A minibinder against acyl carrier protein phosphodiesterase

The site on the acyl carrier protein phosphodiesterase of Dyadobacter posed a problem of mixed chemistry. Its largely helical surface set aromatic and aliphatic side chains among charged and polar ones, so a partner had to cover nonpolar patches while leaving the polar groups paired or in water.

Target sequence: MNFLAHLLLSGDNERVILGNYAGDFIKGRLTVERTVNWDQDYLLGLRLHRYIDSFTDAHPAVREAKKMVSRLFGKLSGIIIDIYFDYFLAKHFFEISGQDLTFYAQQMYGVIERNENFLPAEMKPMLRSMIRQDWLAGYATFEGIDLTFQRMSGRASYLEPIRYAGLELRENELFYEKCFLQFYPQLSLAADNFIRTGHS

Starting binder, 80 residues: MTEEEKKEFRKRVFRKIKQLARLQESGDIEAKIKVIKEIIEDLKKDPESREIYLLMLLAAAQGVYEKSKDEFEELIKELQ

Computed backbone of the complex, before any changes:
Amino acid sequence: MNFLAHLLLSGDNERVILGNYAGDFIKGRLTVERTVNWDQDYLLGLRLHRYIDSFTDAHPAVREAKKMVSRLFGKLSGIIIDIYFDYFLAKHFFEISGQDLTFYAQQMYGVIERNENFLPAEMKPMLRSMIRQDWLAGYATFEGIDLTFQRMSGRASYLEPIRYAGLELRENELFYEKCFLQFYPQLSLAADNFIRTGHS
Amino acid sequence: MTEEEKKEFRKRVFRKIKQLARLQESGDIEAKIKVIKEIIEDLKKDPESREIYLLMLLAAAQGVYEKSKDEFEELIKELQ
């Protein structure tokens, strides 16, 4: 999953939100020795991020979607499906969350800015761009998804092929939507249970 | 419905879909059918969102279809 799903699945605790938001940028094992003095809600968010990724990678509906995308994009299928699924989450945001996407996006930018000191320094320029360009609300449209793929394709030469991945989404939208709708309720339940059972 | 009632209604429907997903590995067909009936009654109240919730319902109810096909098909007909 990409940024929108990770934020929504964190619930309302601002430190859990921050840990999940930062998750890809905090490398290495989260051993007891390394993390003994960390904010425990922030650490829960980091662990939740990894749990969401593991649950997603193992899910049959996600594997089906990746198989379809990999015919065109090979090893890039995981990156692409994460963006496709945030598109469907954004498209159906009111039905899934009971919240307006535009309002939710502004609330999350506020949460992240208030807690910016928890972020690795390398994330701060990205946060500025995310807020300025309103990435979270942008996920709800094909135009916003095309911009997302264009931004990501410029980060490294091996990512260049994904700049056109929005065309495949449009061509096979119903197929990917069925995969998402089968998958997301199970992910949401798993994330709720992970948070409820506390720090692991 | 008011905007606030729509928000609460949709949170309730999605919560029931999660409950059905939790029951997916269960052999308790009666519990699954009960939750499916509750979702179908809710979908009658909100035609605007009916299609997307029905797709989620069909994905979560696959095992019920195999074991209680006639009852499941009757429930789905109520939405048409």

All structures and effects described here were computed, and each verdict rested on a prediction of the interface, with no laboratory measurement behind it.

At the start, helix 1 of the binder ran from target F94 and G98, past I96, Y184 and P185, to L189 and D192. Helix 3 met target H92, E95, L181 and Q182. Each variant was made from and compared with the current lead, initially this starting design.

1. Variant F14W. Predicted outcome: a large loss of affinity. Binder F14, on helix 1, had nestled among target I96, Y184, P185 and S188. With tryptophan, no reliable binding mode emerged, suggesting that this arrangement of the interface could not accommodate the larger ring.

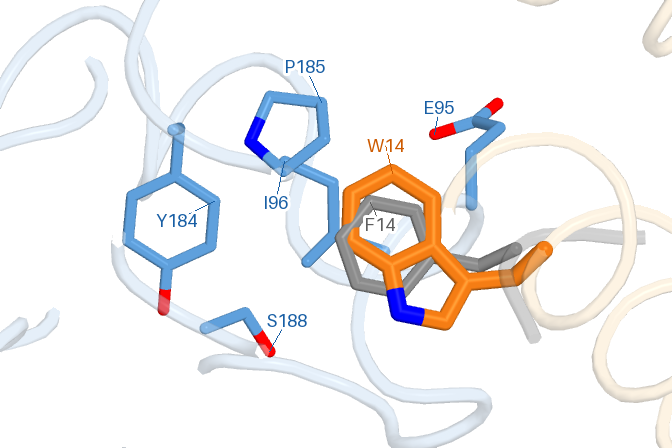
F14W beside target E95, I96, Y184, P185 and S188, with the old side chain gray, the new one orange and target residues blue. In every panel, a dashed line is a polar contact in that particular model; some don't hold up in repeat predictions, and the text doesn't count them.

2. Binding after F14S+Y53F+A59R was predicted to be much weaker, and the binder could not be placed with confidence. Serine removed the ring at position 14, phenylalanine deleted the hydroxyl of a tyrosine that had hydrogen-bonded to the backbone of target E95, and arginine put bulk and charge where alanine had touched target Q182. Any of these could have been responsible.

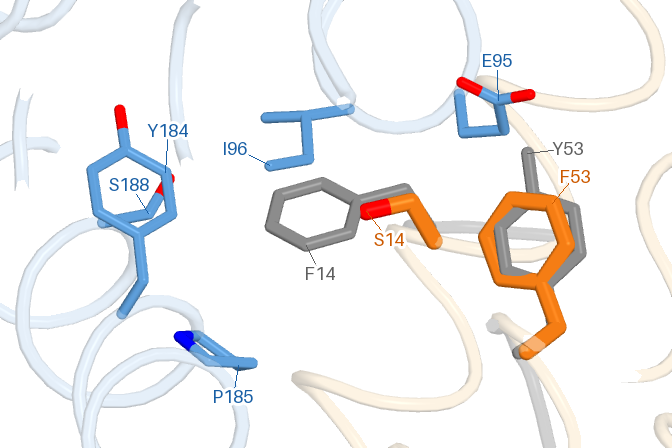
F14S and Y53F laid onto the earlier pose, near target E95, I96, Y184, P185 and S188.

3. In silico, the K7G variant's predicted affinity improved greatly over the current lead. The helix 1 lysine had rested against target F94 and G98, which glycine only grazed. Binder S49 gained packing against target E95, while binder K11 lost it against G98. Removing a long, charged side chain may have eased crowding, although the contacts did not explain so large a gain. K7G was carried forward.

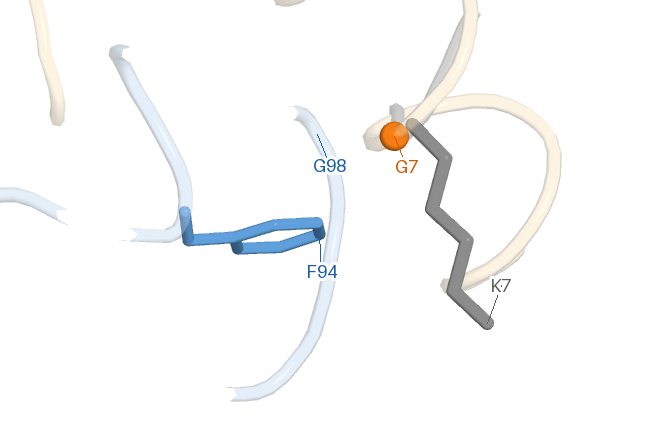
K7G beside target F94 and G98.

4. Variant K11R+I17Y+L55A. Predicted outcome: a loss of affinity. Binder R11 lay against target S97, which lysine had only brushed, and hydrogen-bonded to the G98 backbone. Y17 kept isoleucine's contact with target P185, but A55 nearly lost leucine's contact with target L181. Elsewhere, binder A21 reached target Q186, K18 lost its hydrogen bond to target S188, and S49 let go of target E95. The losses plausibly outweighed the gains, though no single mutation could be blamed.

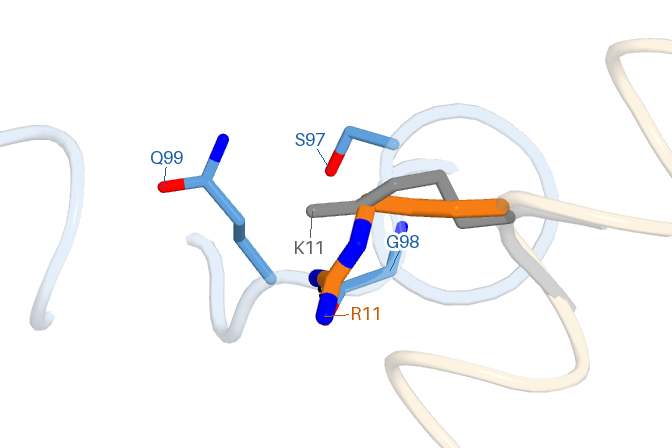
K11R beside target S97, G98 and Q99.

5. Binding after F14W, now on the K7G background, was predicted to be much weaker. Phenylalanine had still occupied the patch formed by target I96, Y184, P185 and S188, and tryptophan again left the complex uncertain. Glycine at position 7 had apparently not made the indole easier to fit.

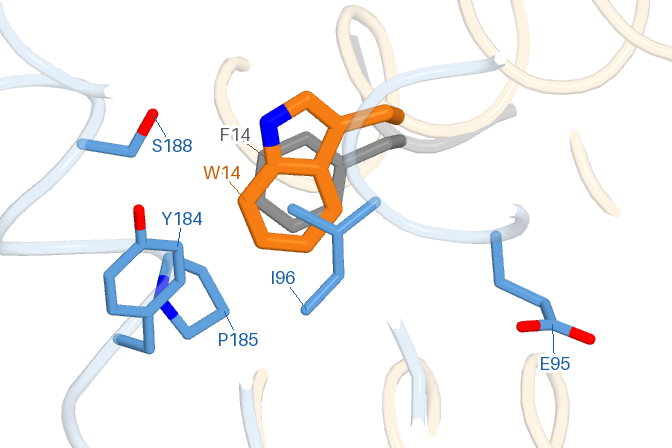
F14W near target E95, I96, Y184, P185 and S188.

6. The L55F variant's computed affinity was on par with the current lead. On helix 3, phenylalanine preserved leucine's contact with target L181 and also reached K178. The wider contact brought no evident benefit, and leucine was retained.

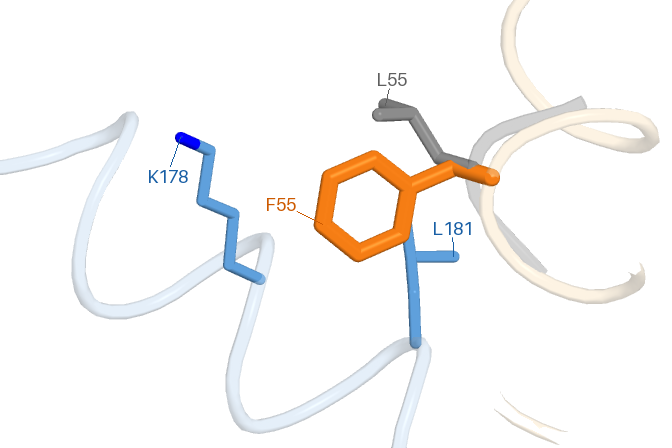
L55F beside target K178 and L181.

7. Variant I52P+A59V+A60L. Predicted outcome: a gain of affinity. All three mutations lay in helix 3. P52 kept contact with target E95 but gave up H92 and L181. V59 extended alanine's contact with target Q182 to K178 and L181, and L60 skimmed target L181, Q182 and P185, where alanine had made no lasting contact. Helix 1 adjusted too: K11 gained target S97 and G98, A21 gained P185, and F14 lost S188. Binder S49 parted from target E95. Added nonpolar bulk and a rigid proline early in the helix may have reseated the binder, but their contributions were not separated. All three joined K7G in the current lead.

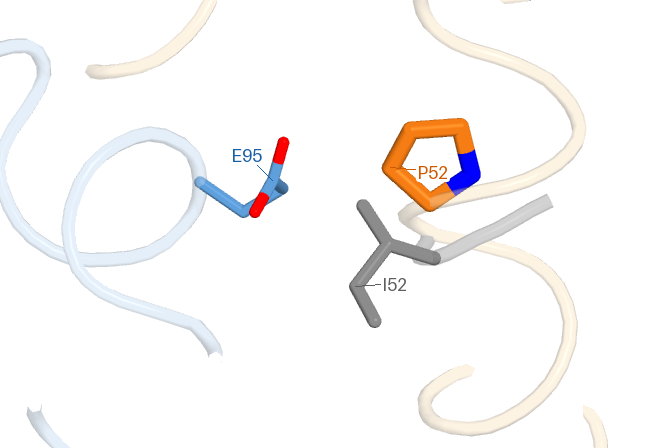
I52P beside target E95, with the old binder laid onto the new pose.

8. Binding after F14W on this new lead was predicted to be about the same. Tryptophan sat against target I96, Y184 and P185, just as phenylalanine had. The helix 3 mutations had perhaps made room for a ring that was twice disruptive before. Phenylalanine was kept.

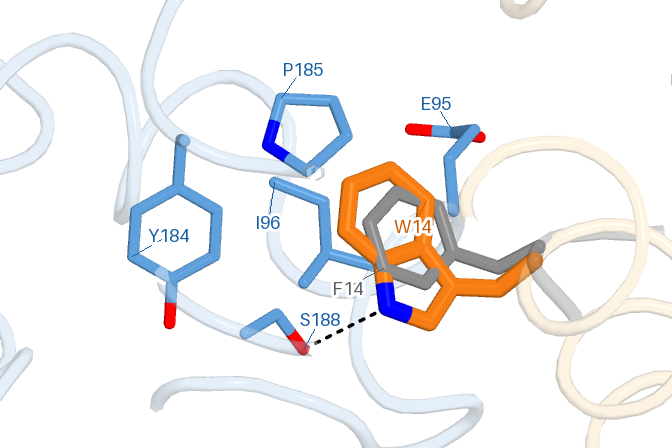
F14W with target E95, I96, Y184, P185 and S188.

9. In silico, the S68D variant's predicted affinity roughly matched the current lead. Neither serine nor aspartate at this binder loop position made lasting contact with the target, so the added charge presumably had no partner there.

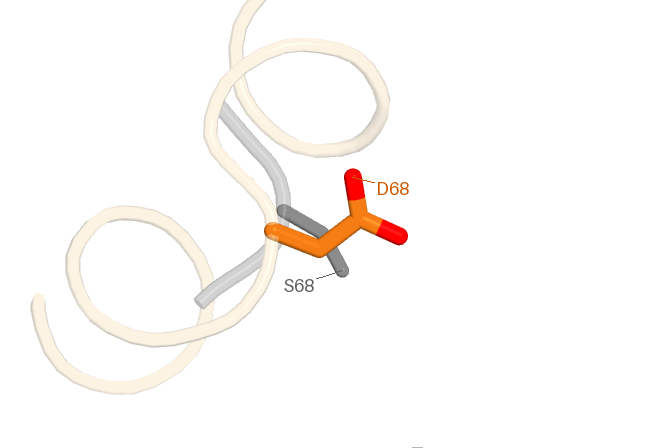
S68D, with no target residue close enough to draw.

10. Variant G63N. Predicted outcome: essentially no change in affinity. Glycine at this helix 3 position had not engaged the target steadily, and the added amide did not do so either.

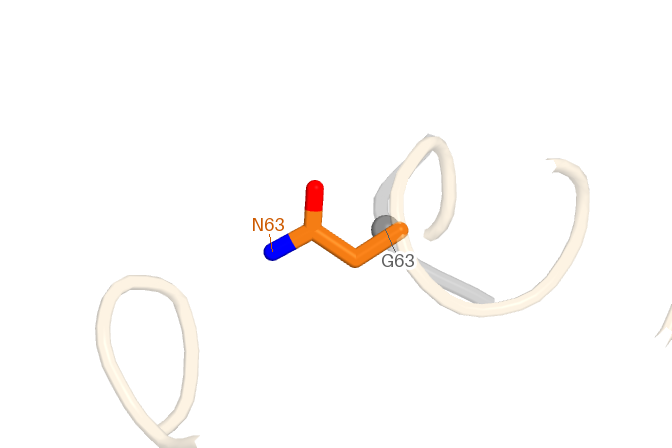
G63N, with no target residue near enough to appear.

11. Binding after G27N was expected to stay about the same. This binder loop position lacked persistent target contact with either residue. Like the two preceding mutations, it was not carried forward.

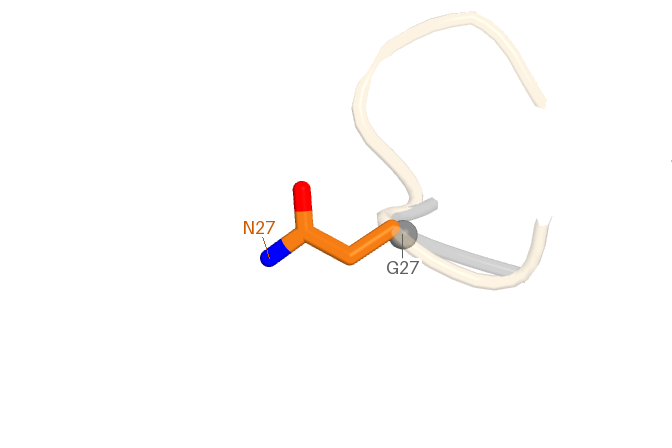
G27N, with no target residue within drawing range.

12. The R10H+F14L+K18Y variant's modelled affinity declined sharply relative to the current lead, and no dependable pose was found. On helix 1, R10 had leaned on target F94 and E95, F14 on I96, Y184 and P185, and K18 on P185, S188 and L189, with a salt bridge to D192. Histidine shortened the first side chain, leucine removed the ring of the second, and tyrosine could not supply the charge of the third. Their shares of the loss remained unknown.

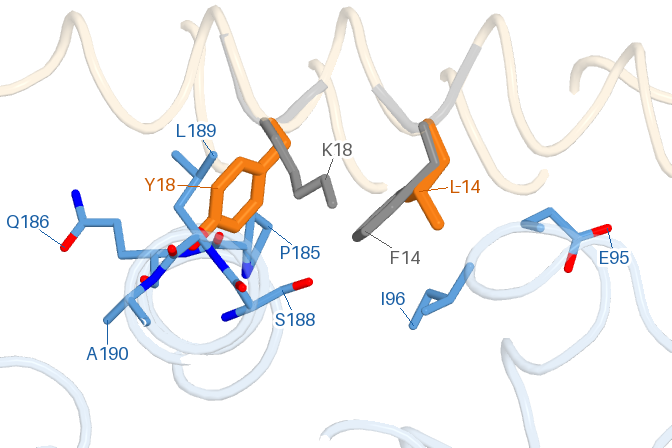
K18Y and F14L laid onto the earlier pose, near target residues including I96, P185, S188 and L189.

13. Variant F14N. Predicted outcome: a large loss of affinity. Phenylalanine's packing against target I96, Y184 and P185 gave way to an unresolved binding mode. A small polar amide was probably unable to cover this nonpolar patch, which either aromatic ring had covered on the same background.

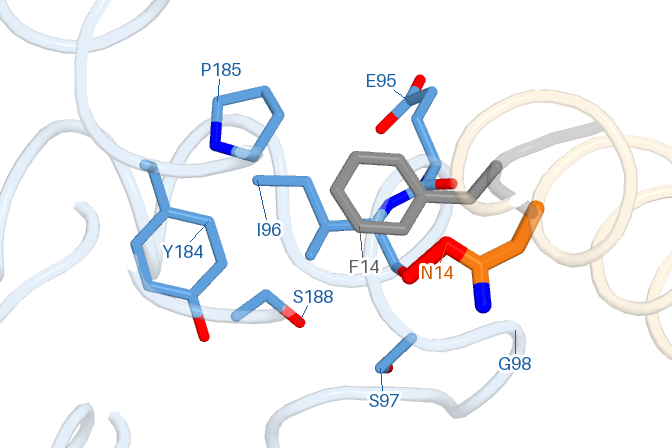
F14N near target residues including I96, Y184, P185 and S188.

14. Binding after K11R+F14W+G63N was predicted to be little changed. R11 exchanged lysine's packing against target S97 and G98 for a hydrogen bond to the G98 backbone. W14 kept phenylalanine's contacts and hydrogen-bonded to target S188, N63 stayed disengaged, and binder K18 lost target P185. The new hydrogen bonds may merely have offset lost packing and the cost of shedding water. The lead stood.

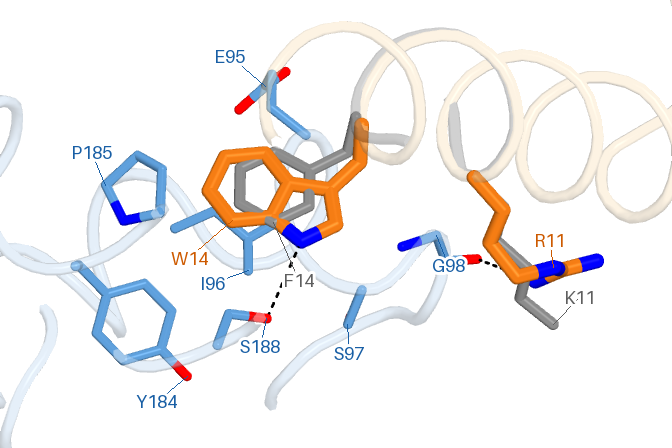
F14W and K11R near target residues including I96, S97, G98, Y184, P185 and S188.

15. In silico, the K6Q+A21E+L55F variant's predicted affinity fell far below the current lead, with no trustworthy placement of the binder. Binder K6 had touched target F94, and L55 had covered target L174, E177 and L181. A21 had sat against target P185 while its backbone hydrogen-bonded to Q186. Glutamate may have been too large and charged for that close approach, but it was not tested alone, and L55F had been neutral only on an earlier lead.

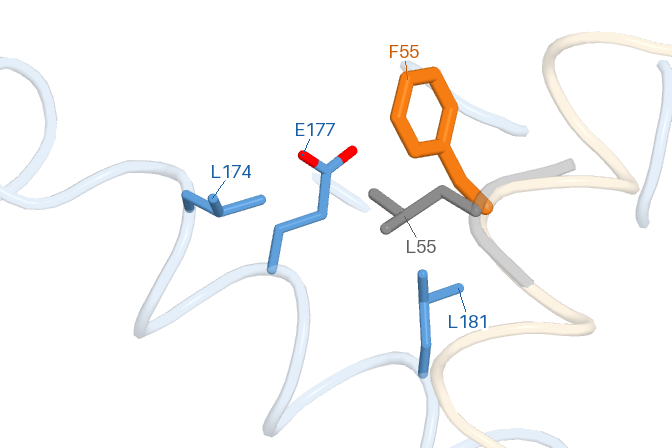
L55F laid onto the earlier pose, beside target L174, E177 and L181.

16. Variant R10M+K18F+A21R. Predicted outcome: a large loss of affinity. The binder adopted a different pose. Its position 10 moved from target F94 and E95 to K178, L181 and Q182. F18 lost lysine's salt bridge and settled against target I96, Y184, P185 and S188, largely the patch F14 had held. Position 21 left target P185 and Q186, and the arginine hydrogen-bonded to S188 and paired with D192. These contacts were chemically reasonable, yet apparently did not replace the original fit.

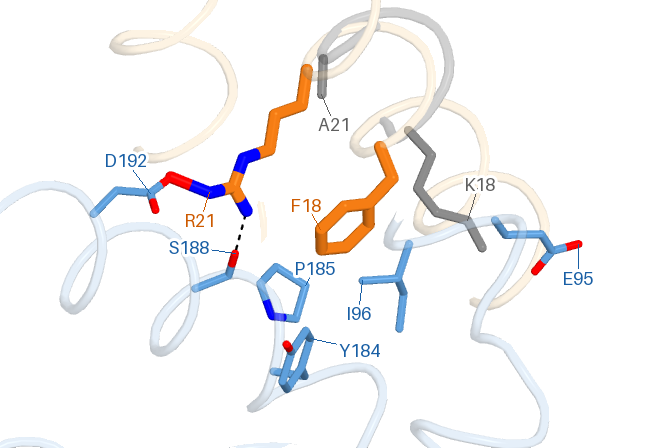
K18F and A21R near target I96, Y184, P185, S188 and D192, with the old binder laid onto the new pose.

The best design overall was variant 7, carrying K7G+I52P+A59V+A60L. Its interface was modelled with confidence, and its predicted binding was far stronger than that of the start.

Final sequence: MTEEEKGEFRKRVFRKIKQLARLQESGDIEAKIKVIKEIIEDLKKDPESREPYLLMLLVLAQGVYEKSKDEFEELIKELQ

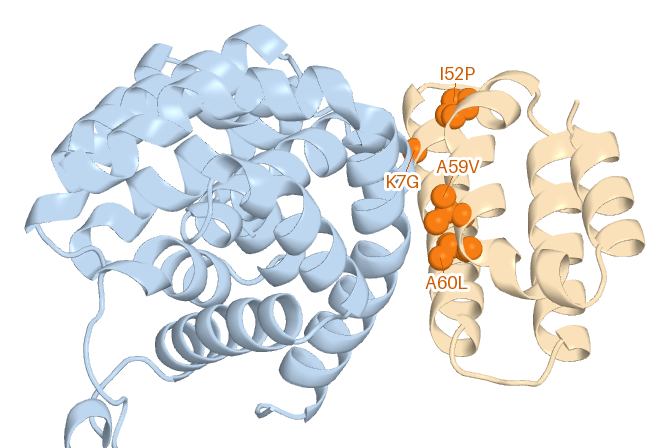
The final complex, with the target pale blue, the binder pale orange and side chains that differ from the start as orange spheres.

The predictions favored an aromatic residue at binder position 14, facing target I96, Y184 and P185. Phenylalanine served in every lead, whereas tryptophan was tolerated only after helix 3 changed. They also favored glycine over lysine at position 7, and P52, V59 and L60 as a set. The preferred interface kept nonpolar L55, M56 and V59 around target L181, Y53 bonded to the backbone of target E95, R10 against target F94 and E95, K18 paired with target D192, and a small A21 beside target P185, although most of these were never tested singly. The clearest thing to avoid was a small polar residue at position 14. Combinations that replaced R10 and K18, put a large charged residue at 21 or trimmed L55 to alanine were also disfavored, while mutations outside the contact surface offered no predicted gain.